User: What is the target, and where does the nanobody sit on it?

Target sequence: MSEADSKIIEGCIKGKRHAQNKLYGKYAPLMLGVCLRYAKDKAEAEDILQEGFIKIFMNIKSFRSEGSFEGWMKRIIINTAITHIKQNLKYQYHTDIDEIEETHIVPEESGDDDSVVKIPRSQLMSIIQSLPEGYKMVFNLYVFEQLTHKEIAEILGVSVNTSKSQLSKARKLLSTKIAHLTGNKKIAIEG

Starting nanobody: EVQLVESGGGVVQPGGSLRLSCAASGFTYSLLGIYWYRQAAGIERELIASILLGVFPKYVDSVKGRFTISRDNSENTMYLQMNSLRAEDTGLYYCAASEEILVLRSGRSDNLYWGQGTLVTVSS

The two are predicted to dock like this:
Amino acid sequence: MSEADSKIIEGCIKGKRHAQNKLYGKYAPLMLGVCLRYAKDKAEAEDILQEGFIKIFMNIKSFRSEGSFEGWMKRIIINTAITHIKQNLKYQYHTDIDEIEETHIVPEESGDDDSVVKIPRSQLMSIIQSLPEGYKMVFNLYVFEQLTHKEIAEILGVSVNTSKSQLSKARKLLSTKIAHLTGNKKIAIEG
Amino acid sequence: EVQLVESGGGVVQPGGSLRLSCAASGFTYSLLGIYWYRQAAGIERELIASILLGVFPKYVDSVKGRFTISRDNSENTMYLQMNSLRAEDTGLYYCAASEEILVLRSGRSDNLYWGQGTLVTVSS
Repeated sequence: MSEADSKIIEGCIKGKRHAQNKLYGKYAPLMLGVCLRYAKDKAEAEDILQEGFIKIFMNIKSFRSEGSFEGWMKRIIINTAITHIKQNLKYQYHTDIDEIEETHIVPEESGDDDSVVKIPRSQLMSIIQSLPEGYKMVFNLYVFEQLTHKEIAEILGVSVNTSKSQLSKARKLLSTKIAHLTGNKKIAIEG
Repeated sequence: EVQLVESGGGVVQPGGSLRLSCAASGFTYSLLGIYWYRQAAGIERELIASILLGVFPKYVDSVKGRFTISRDNSENTMYLQMNSLRAEDTGLYYCAASEEILVLRSGRSDNLYWGQGTLVTVSS
């Protein structure tokens, strides 16, 4: 954590608006990227981001100087996203019935180099956003936040088996969409 | 600075098993691609397995069905389980990683972080 960051944090602790604006300006783009993985669209991601930063400012006095400030903020943002999305979920965690919408993916026209295929983060973001809410939530928590299925089950209020099933279904749906982007090269799914 | 540390190499008889581990630290963003490479004496490194997003494994034909790449979130570690080992599996095994999703075909390595390697010897 830099000296400049330390001074900005001190100003935020004191409630100084200029410090809050500097902190937001510095970190909002990164945190918006996190929110976009959970949200349906940019508008929802911006709502989550705004709520998350309010909580960051309310709780910044409790940040200990040890450890990553960026990690601390990210944790608040992710928890805000989880809470926001959980309030809107209903049937996607039912184990007996599972309605999955097909693809909405429009492939980018980018196939010029075939020796290495790079999937742009913006295209990955769009693919993740297209997932049904339950699949998207479990996929984010497992893949990006690296939580165990037990931890995910506790957070989401579902069984461990439901968490595993949701990830499996998310993997299958994403595999098709990613294969389309990589010029019909399929990413193998381990069964 | 991303640091990758492999472990689990050793000497094993043909038909035996080893589990290699790859521990990662020092990354700013999630590592989106994990790759295992193998280098036999006098040969260039070859990509043998990859896992993208921790959930999309892929294998070259020579190890398919015998090797399994996985991620264990409870230990925050990536693994290569190697079963039914053969003498031709002898070599230096490298873990590599990327903060980008890279589907590698020919062993290009320009965008990868590398471990130091762990030696696997399959002999009687």

Advisor: The target is an RNA polymerase sigma-70 subunit from Bacteroidota, possibly a single domain of it. The site combines a largely hydrophobic helical surface, including target Leu124, Val143 and Phe144, with a short strand from Val116 to Lys118 and nearby loops. The binder's CDR2 lies against the helices, while CDR3 pairs with the strand. Numbering is sequential along each chain, with no antibody scheme. All structures and outcomes here come from computation rather than experiment.

User: What does changing binder leucine 53 to tryptophan do?

Advisor: The design is predicted to bind far worse. Leu53 in CDR2 nestles against target Leu124, Val143 and Phe144, whereas with tryptophan the binder cannot be placed reliably. The indole ring probably fits poorly in a space that suits a compact, branched side chain. The start remains the parent sequence.

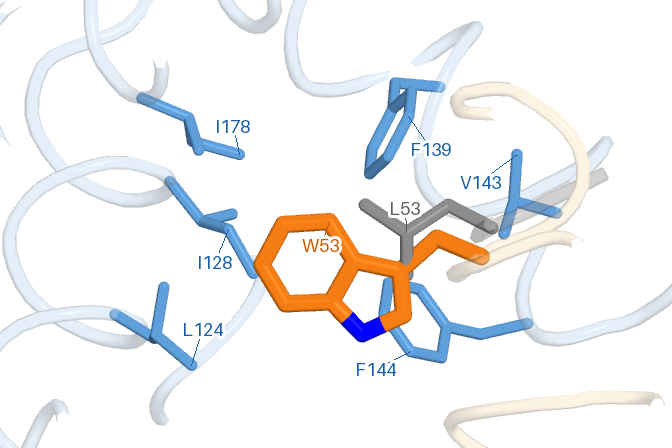
Leucine 53 to tryptophan, with the old side chain gray, the new one orange, and target residues including Leu124, Val143 and Phe144 blue. These views use one predicted model apiece and draw its polar contacts as dashes; the description keeps to bonds found in a majority of the models.

User: And valine 55 to isoleucine?

Advisor: The modelled interface improves. This CDR2 residue keeps its contacts with target Tyr142, Val143 and Arg171, including a hydrogen bond from its backbone to Arg171, and now reaches Phe139. The extra carbon plausibly fills hydrophobic space, although binder Leu53 loses contact with target Phe144. Ile55 joins the parent sequence.

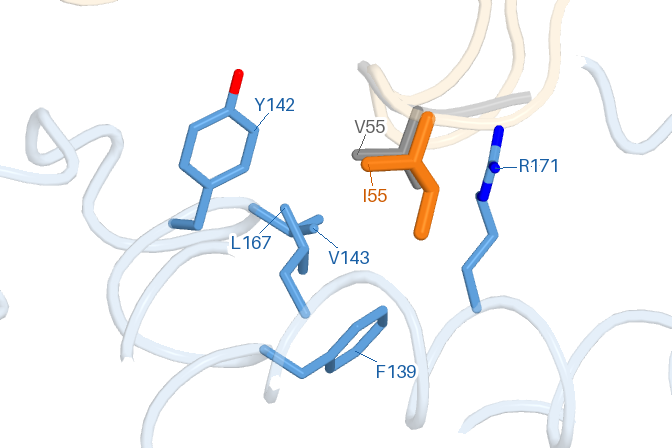
Valine 55 to isoleucine, beside target Phe139, Tyr142, Val143 and Arg171.

User: How does leucine 53 to methionine fare?

Advisor: It is computed to be strongly unfavorable, so leucine stays. In the parent, Leu53 rests on target Leu124 and Val143; the variant has no dependable binding arrangement. Methionine is also hydrophobic, but unbranched and flexible. Together with the tryptophan result, this suggests that shape matters here.

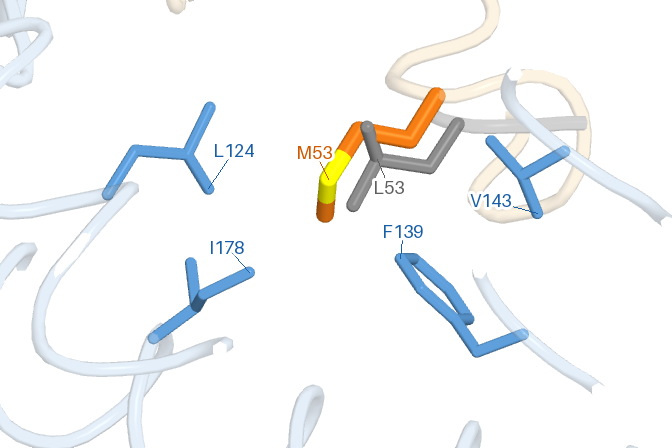
Leucine 53 to methionine, among target Leu124, Phe139, Val143 and Ile178.

User: What about lysine 58 to glycine?

Advisor: This substitution is predicted to be advantageous and is carried forward. Lys58 in CDR2 has no consistent target partner, while glycine lightly brushes target Ala188 and Ile189. Elsewhere, binder Leu102 picks up contact with target Val116. Removing a long, charged side chain may make room for the target's C-terminal tail, though such faint contacts do not establish the cause.

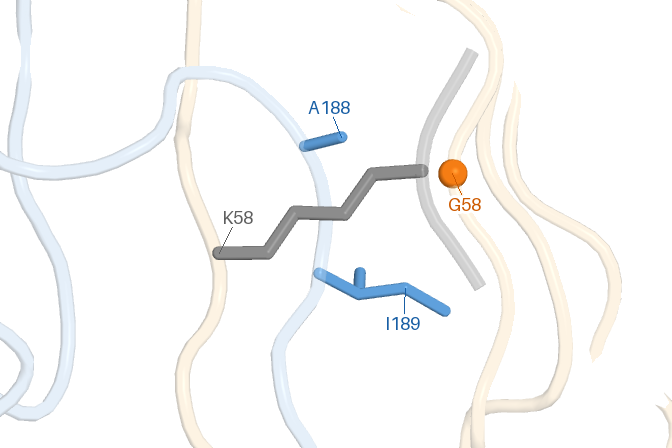
Lysine 58 to glycine, near target Ala188 and Ile189.

User: What happens with serine 50 to glutamate plus glycine 58 to arginine?

Advisor: The modelled interface deteriorates sharply, and neither substitution is kept. Both small CDR2 residues graze target Ala188 and Ile189 in the parent, and the variant yields no trustworthy complex. Larger, charged side chains may crowd the tail, but their separate effects are unknown.

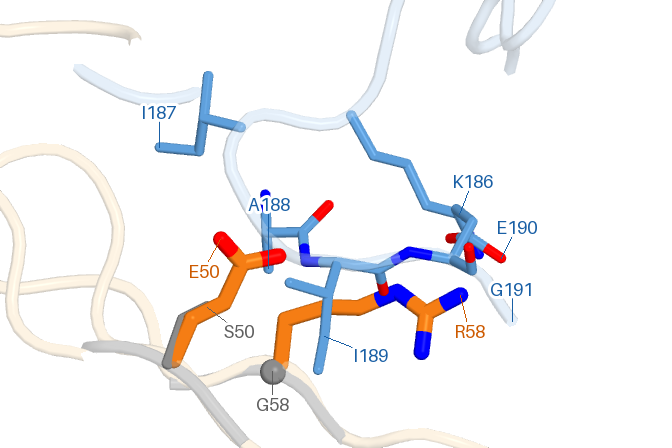
Serine 50 to glutamate and glycine 58 to arginine, overlaid on the parent's pose beside target Lys186 through Gly191.

User: And arginine 105 to tyrosine?

Advisor: It is predicted to be tolerated, with no real gain. Arg105 in CDR3 lies against target Asp113 and Asp114 and forms a backbone hydrogen bond with Ser115. Tyrosine keeps that bond but leans on target Ser115, Val117 and Lys185 instead, while binder Leu102 loses target Val116. The exchange appears even, and the parent keeps arginine.

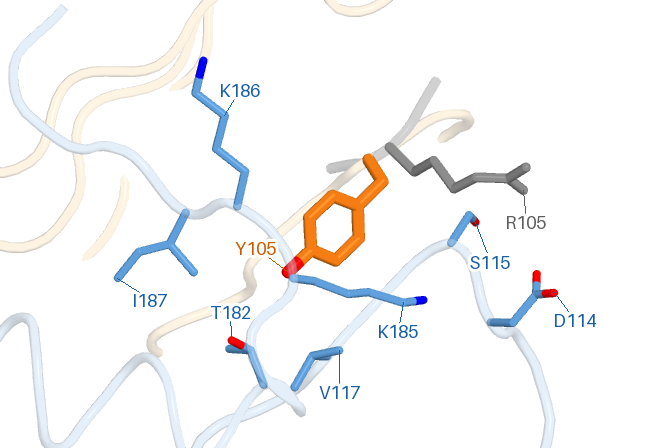
Arginine 105 to tyrosine, with target Asp114, Ser115, Val117 and Lys185.

User: What does arginine 105 to leucine do?

Advisor: This design is predicted to bind much worse and is set aside. Its placement is too uncertain to show what replaces arginine's contacts with target Asp113, Asp114 and Ser115. Unlike arginine and tyrosine, leucine has no polar side-chain group, which may suit this polar loop badly.

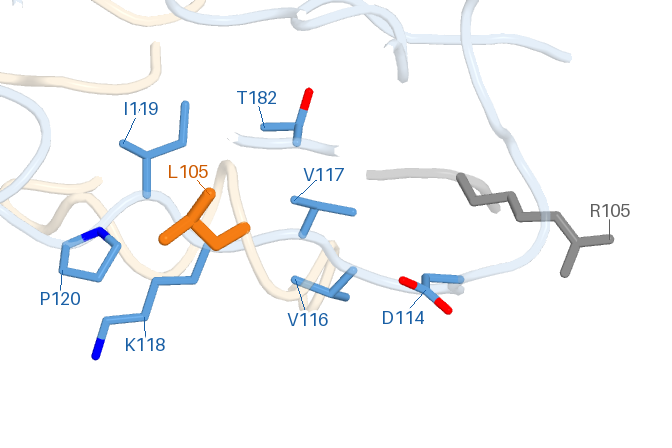
Arginine 105 to leucine, overlaid on the parent's pose near target Asp114, Val116, Val117 and Lys118.

User: How about leucine 32 to asparagine with arginine 105 to glycine?

Advisor: The pair is predicted to be severely damaging, so the parent stands. Leu32 in CDR1 normally meets target Phe144, and Arg105 pairs with target Ser115, but no reliable arrangement emerges for the variant. Asparagine could weaken a hydrophobic contact and glycine could loosen CDR3; either or both may be responsible.

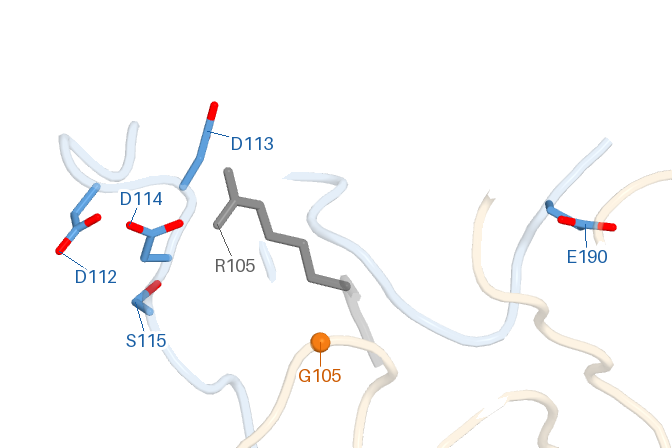
Arginine 105 to glycine, near target Asp112, Asp113, Asp114 and Ser115.

User: What about isoleucine 101 to phenylalanine with valine 103 to isoleucine?

Advisor: Together they are computed to be favorable, and both enter the parent sequence. These CDR3 positions retain their backbone hydrogen bonds, 101 with target Ile119 and 103 with target Val117. Phe101 still contacts target Ile119 and Leu124 and extends to Ile178, while Ile103 sits against target Ile187 as valine does.

Elsewhere, binder Leu53 trades target Leu124 for Phe139, and binder Leu102 loses target Val116. Binder Asp61 and Arg105 gain hydrogen bonds to the backbones of target Gly191 and Lys186, respectively. Fuller hydrophobic packing is a plausible explanation, but neither substitution can be credited alone.

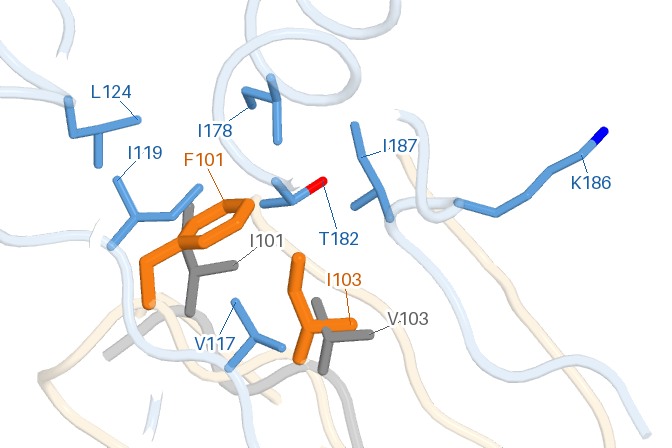
Isoleucine 101 to phenylalanine and valine 103 to isoleucine, among target Val117, Ile119, Leu124, Ile178 and Ile187.

User: And tyrosine 29 to tryptophan with isoleucine 103 to glycine?

Advisor: Predicted binding is far worse, and both are dropped. Tyr29 in CDR1 only skims target Arg121, and tryptophan finds no stable partner. Gly103 keeps the backbone bond to target Val117 but has no side chain to meet Ile187. Binder Asp61 loses its bond to target Gly191, although binder Leu32 gains contact with target Arg121. The lost packing at 103 is a likely contributor, but this design does not isolate it.

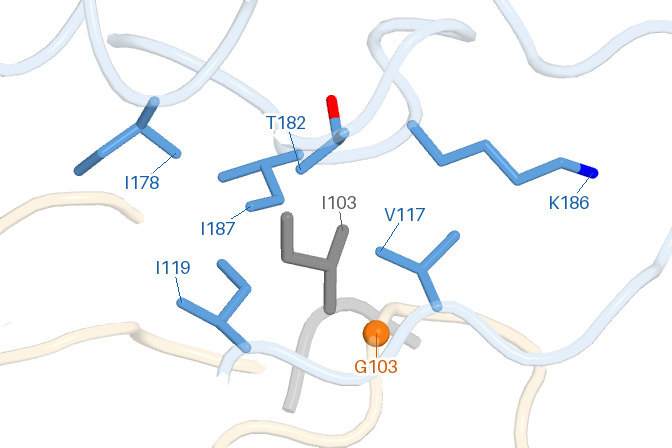
Isoleucine 103 to glycine, with target Val117, Ile119 and Ile187.

User: How does leucine 52 to isoleucine fare?

Advisor: The modelled interface is about as good as before. Either isomer at this CDR2 position contacts target Ile187, which may explain the tolerance. Binder Leu53 loses target Phe139 and binder Phe56 loses target Leu174, without evident cost. The parent retains Leu52.

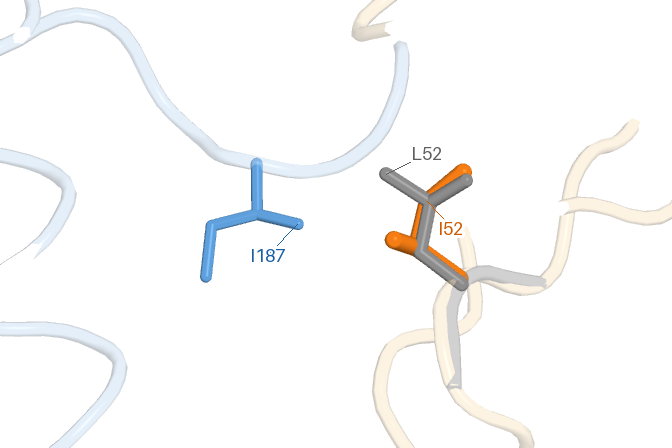
Leucine 52 to isoleucine, beside target Ile187.

User: What happens with arginine 105 to glutamine?

Advisor: It is computed to be neutral, and arginine stays. In the current parent, Arg105 rests against target Ser115 and hydrogen-bonds to the backbones of Ser115, Lys186 and Ala188. Glutamine preserves only the bonds to Ser115 and Lys186, and binder Asp61 loses its bond to target Gly191. A positive charge therefore seems dispensable at 105.

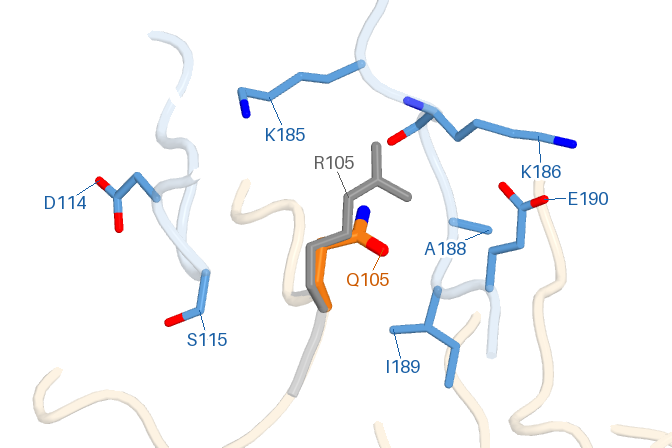
Arginine 105 to glutamine, near target Ser115, Lys186 and Ala188.

User: And tyrosine 59 to methionine?

Advisor: Predicted binding is essentially unchanged, so the parent is too. Tyr59 in CDR2 makes only glancing contact with target Ile189, Glu190 and Gly191, and methionine just brushes Ile189. The bond from binder Asp61 to target Gly191 again disappears, suggesting that neither it nor the tyrosine ring contributes much.

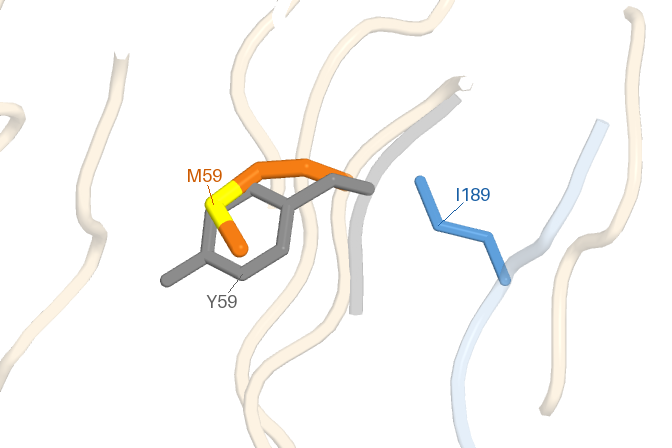
Tyrosine 59 to methionine, beside target Ile189.

User: What does isoleucine 103 to serine do?

Advisor: The modelled interface deteriorates greatly, and Ile103 is retained. Serine loses both the backbone bond to target Val117 and the packing against Ile187, leaving faint contact with Val116 and Val117. Binder Leu32 and Leu53 also lose target Phe144 and Phe139, respectively, and binder Asp61 its bond to target Gly191. This single substitution supports the inference that hydrophobic bulk at 103 anchors CDR3 and steadies the wider interface.

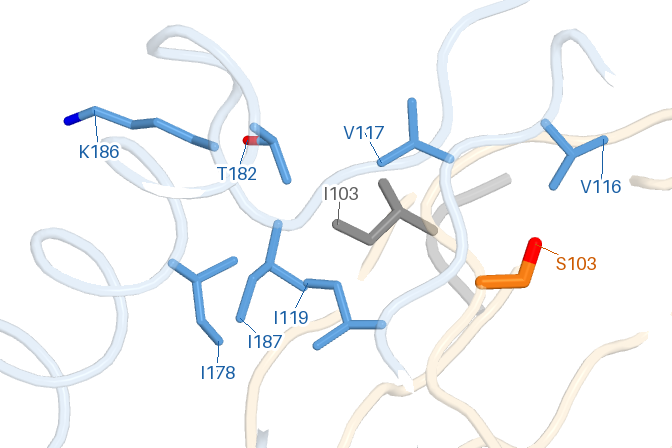
Isoleucine 103 to serine, with target Val116, Val117 and Ile187.

User: What about arginine 105 to tyrosine in the current parent?

Advisor: It is again predicted to be tolerated without benefit, and is not adopted. Tyrosine keeps the hydrogen bonds to target Ser115 and Lys186, gives up the one to Ala188, and adds packing against Val117, Lys185 and Lys186. Broader contact does not necessarily make a better modelled interface.

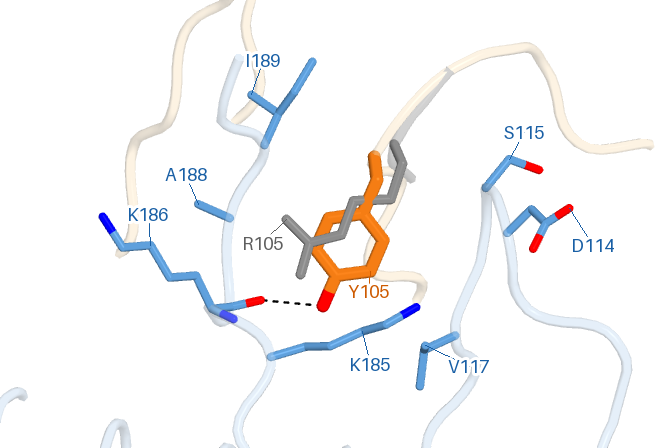
Arginine 105 to tyrosine, among target Ser115, Val117, Lys185 and Lys186.

User: Which design ranks highest overall?

Advisor: The one combining valine 55 to isoleucine, lysine 58 to glycine, isoleucine 101 to phenylalanine and valine 103 to isoleucine. It is predicted to bind far better than the start, and its interface is modelled with confidence.

Its sequence: EVQLVESGGGVVQPGGSLRLSCAASGFTYSLLGIYWYRQAAGIERELIASILLGIFPGYVDSVKGRFTISRDNSENTMYLQMNSLRAEDTGLYYCAASEEFLILRSGRSDNLYWGQGTLVTVSS

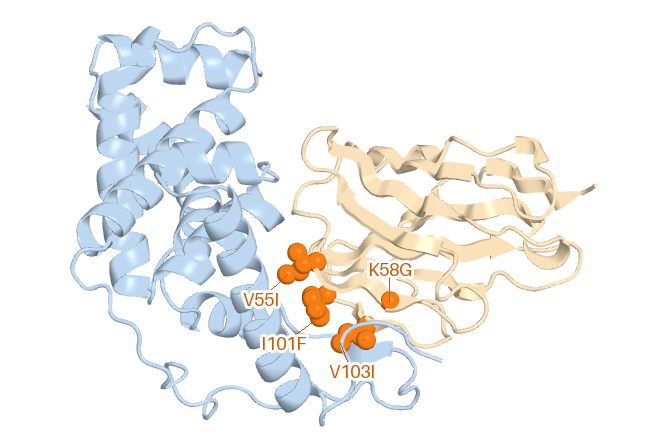
The whole final complex, with the target pale blue, the binder pale orange and side chains that differ from the start as orange spheres.

User: So what does this target want from a binder?

Advisor: The predictions favor a CDR3 whose backbone at 101, 103 and 105 pairs with target Ile119, Val117 and Ser115. Substantial hydrophobic side chains suit 101 and 103, with phenylalanine and isoleucine the best combination tried. Position 105 accepts arginine, glutamine or tyrosine, all sizeable and able to hydrogen-bond.

In CDR2, they favor leucine at 53 and isoleucine at 55 against target Phe139 and Val143, leucine or isoleucine at 52 against target Ile187, and glycine at 58 beside the tail. Binder Phe56, Arg71, Asn73 and Glu100 also supply packing, hydrogen bonds or a salt bridge, though no substitution tests them.

The predictions argue against tryptophan or methionine at 53, serine and probably glycine at 103, and leucine at 105. Large charged residues at both 50 and 58, or asparagine at 32 with glycine at 105, are also disfavored, though only as pairs.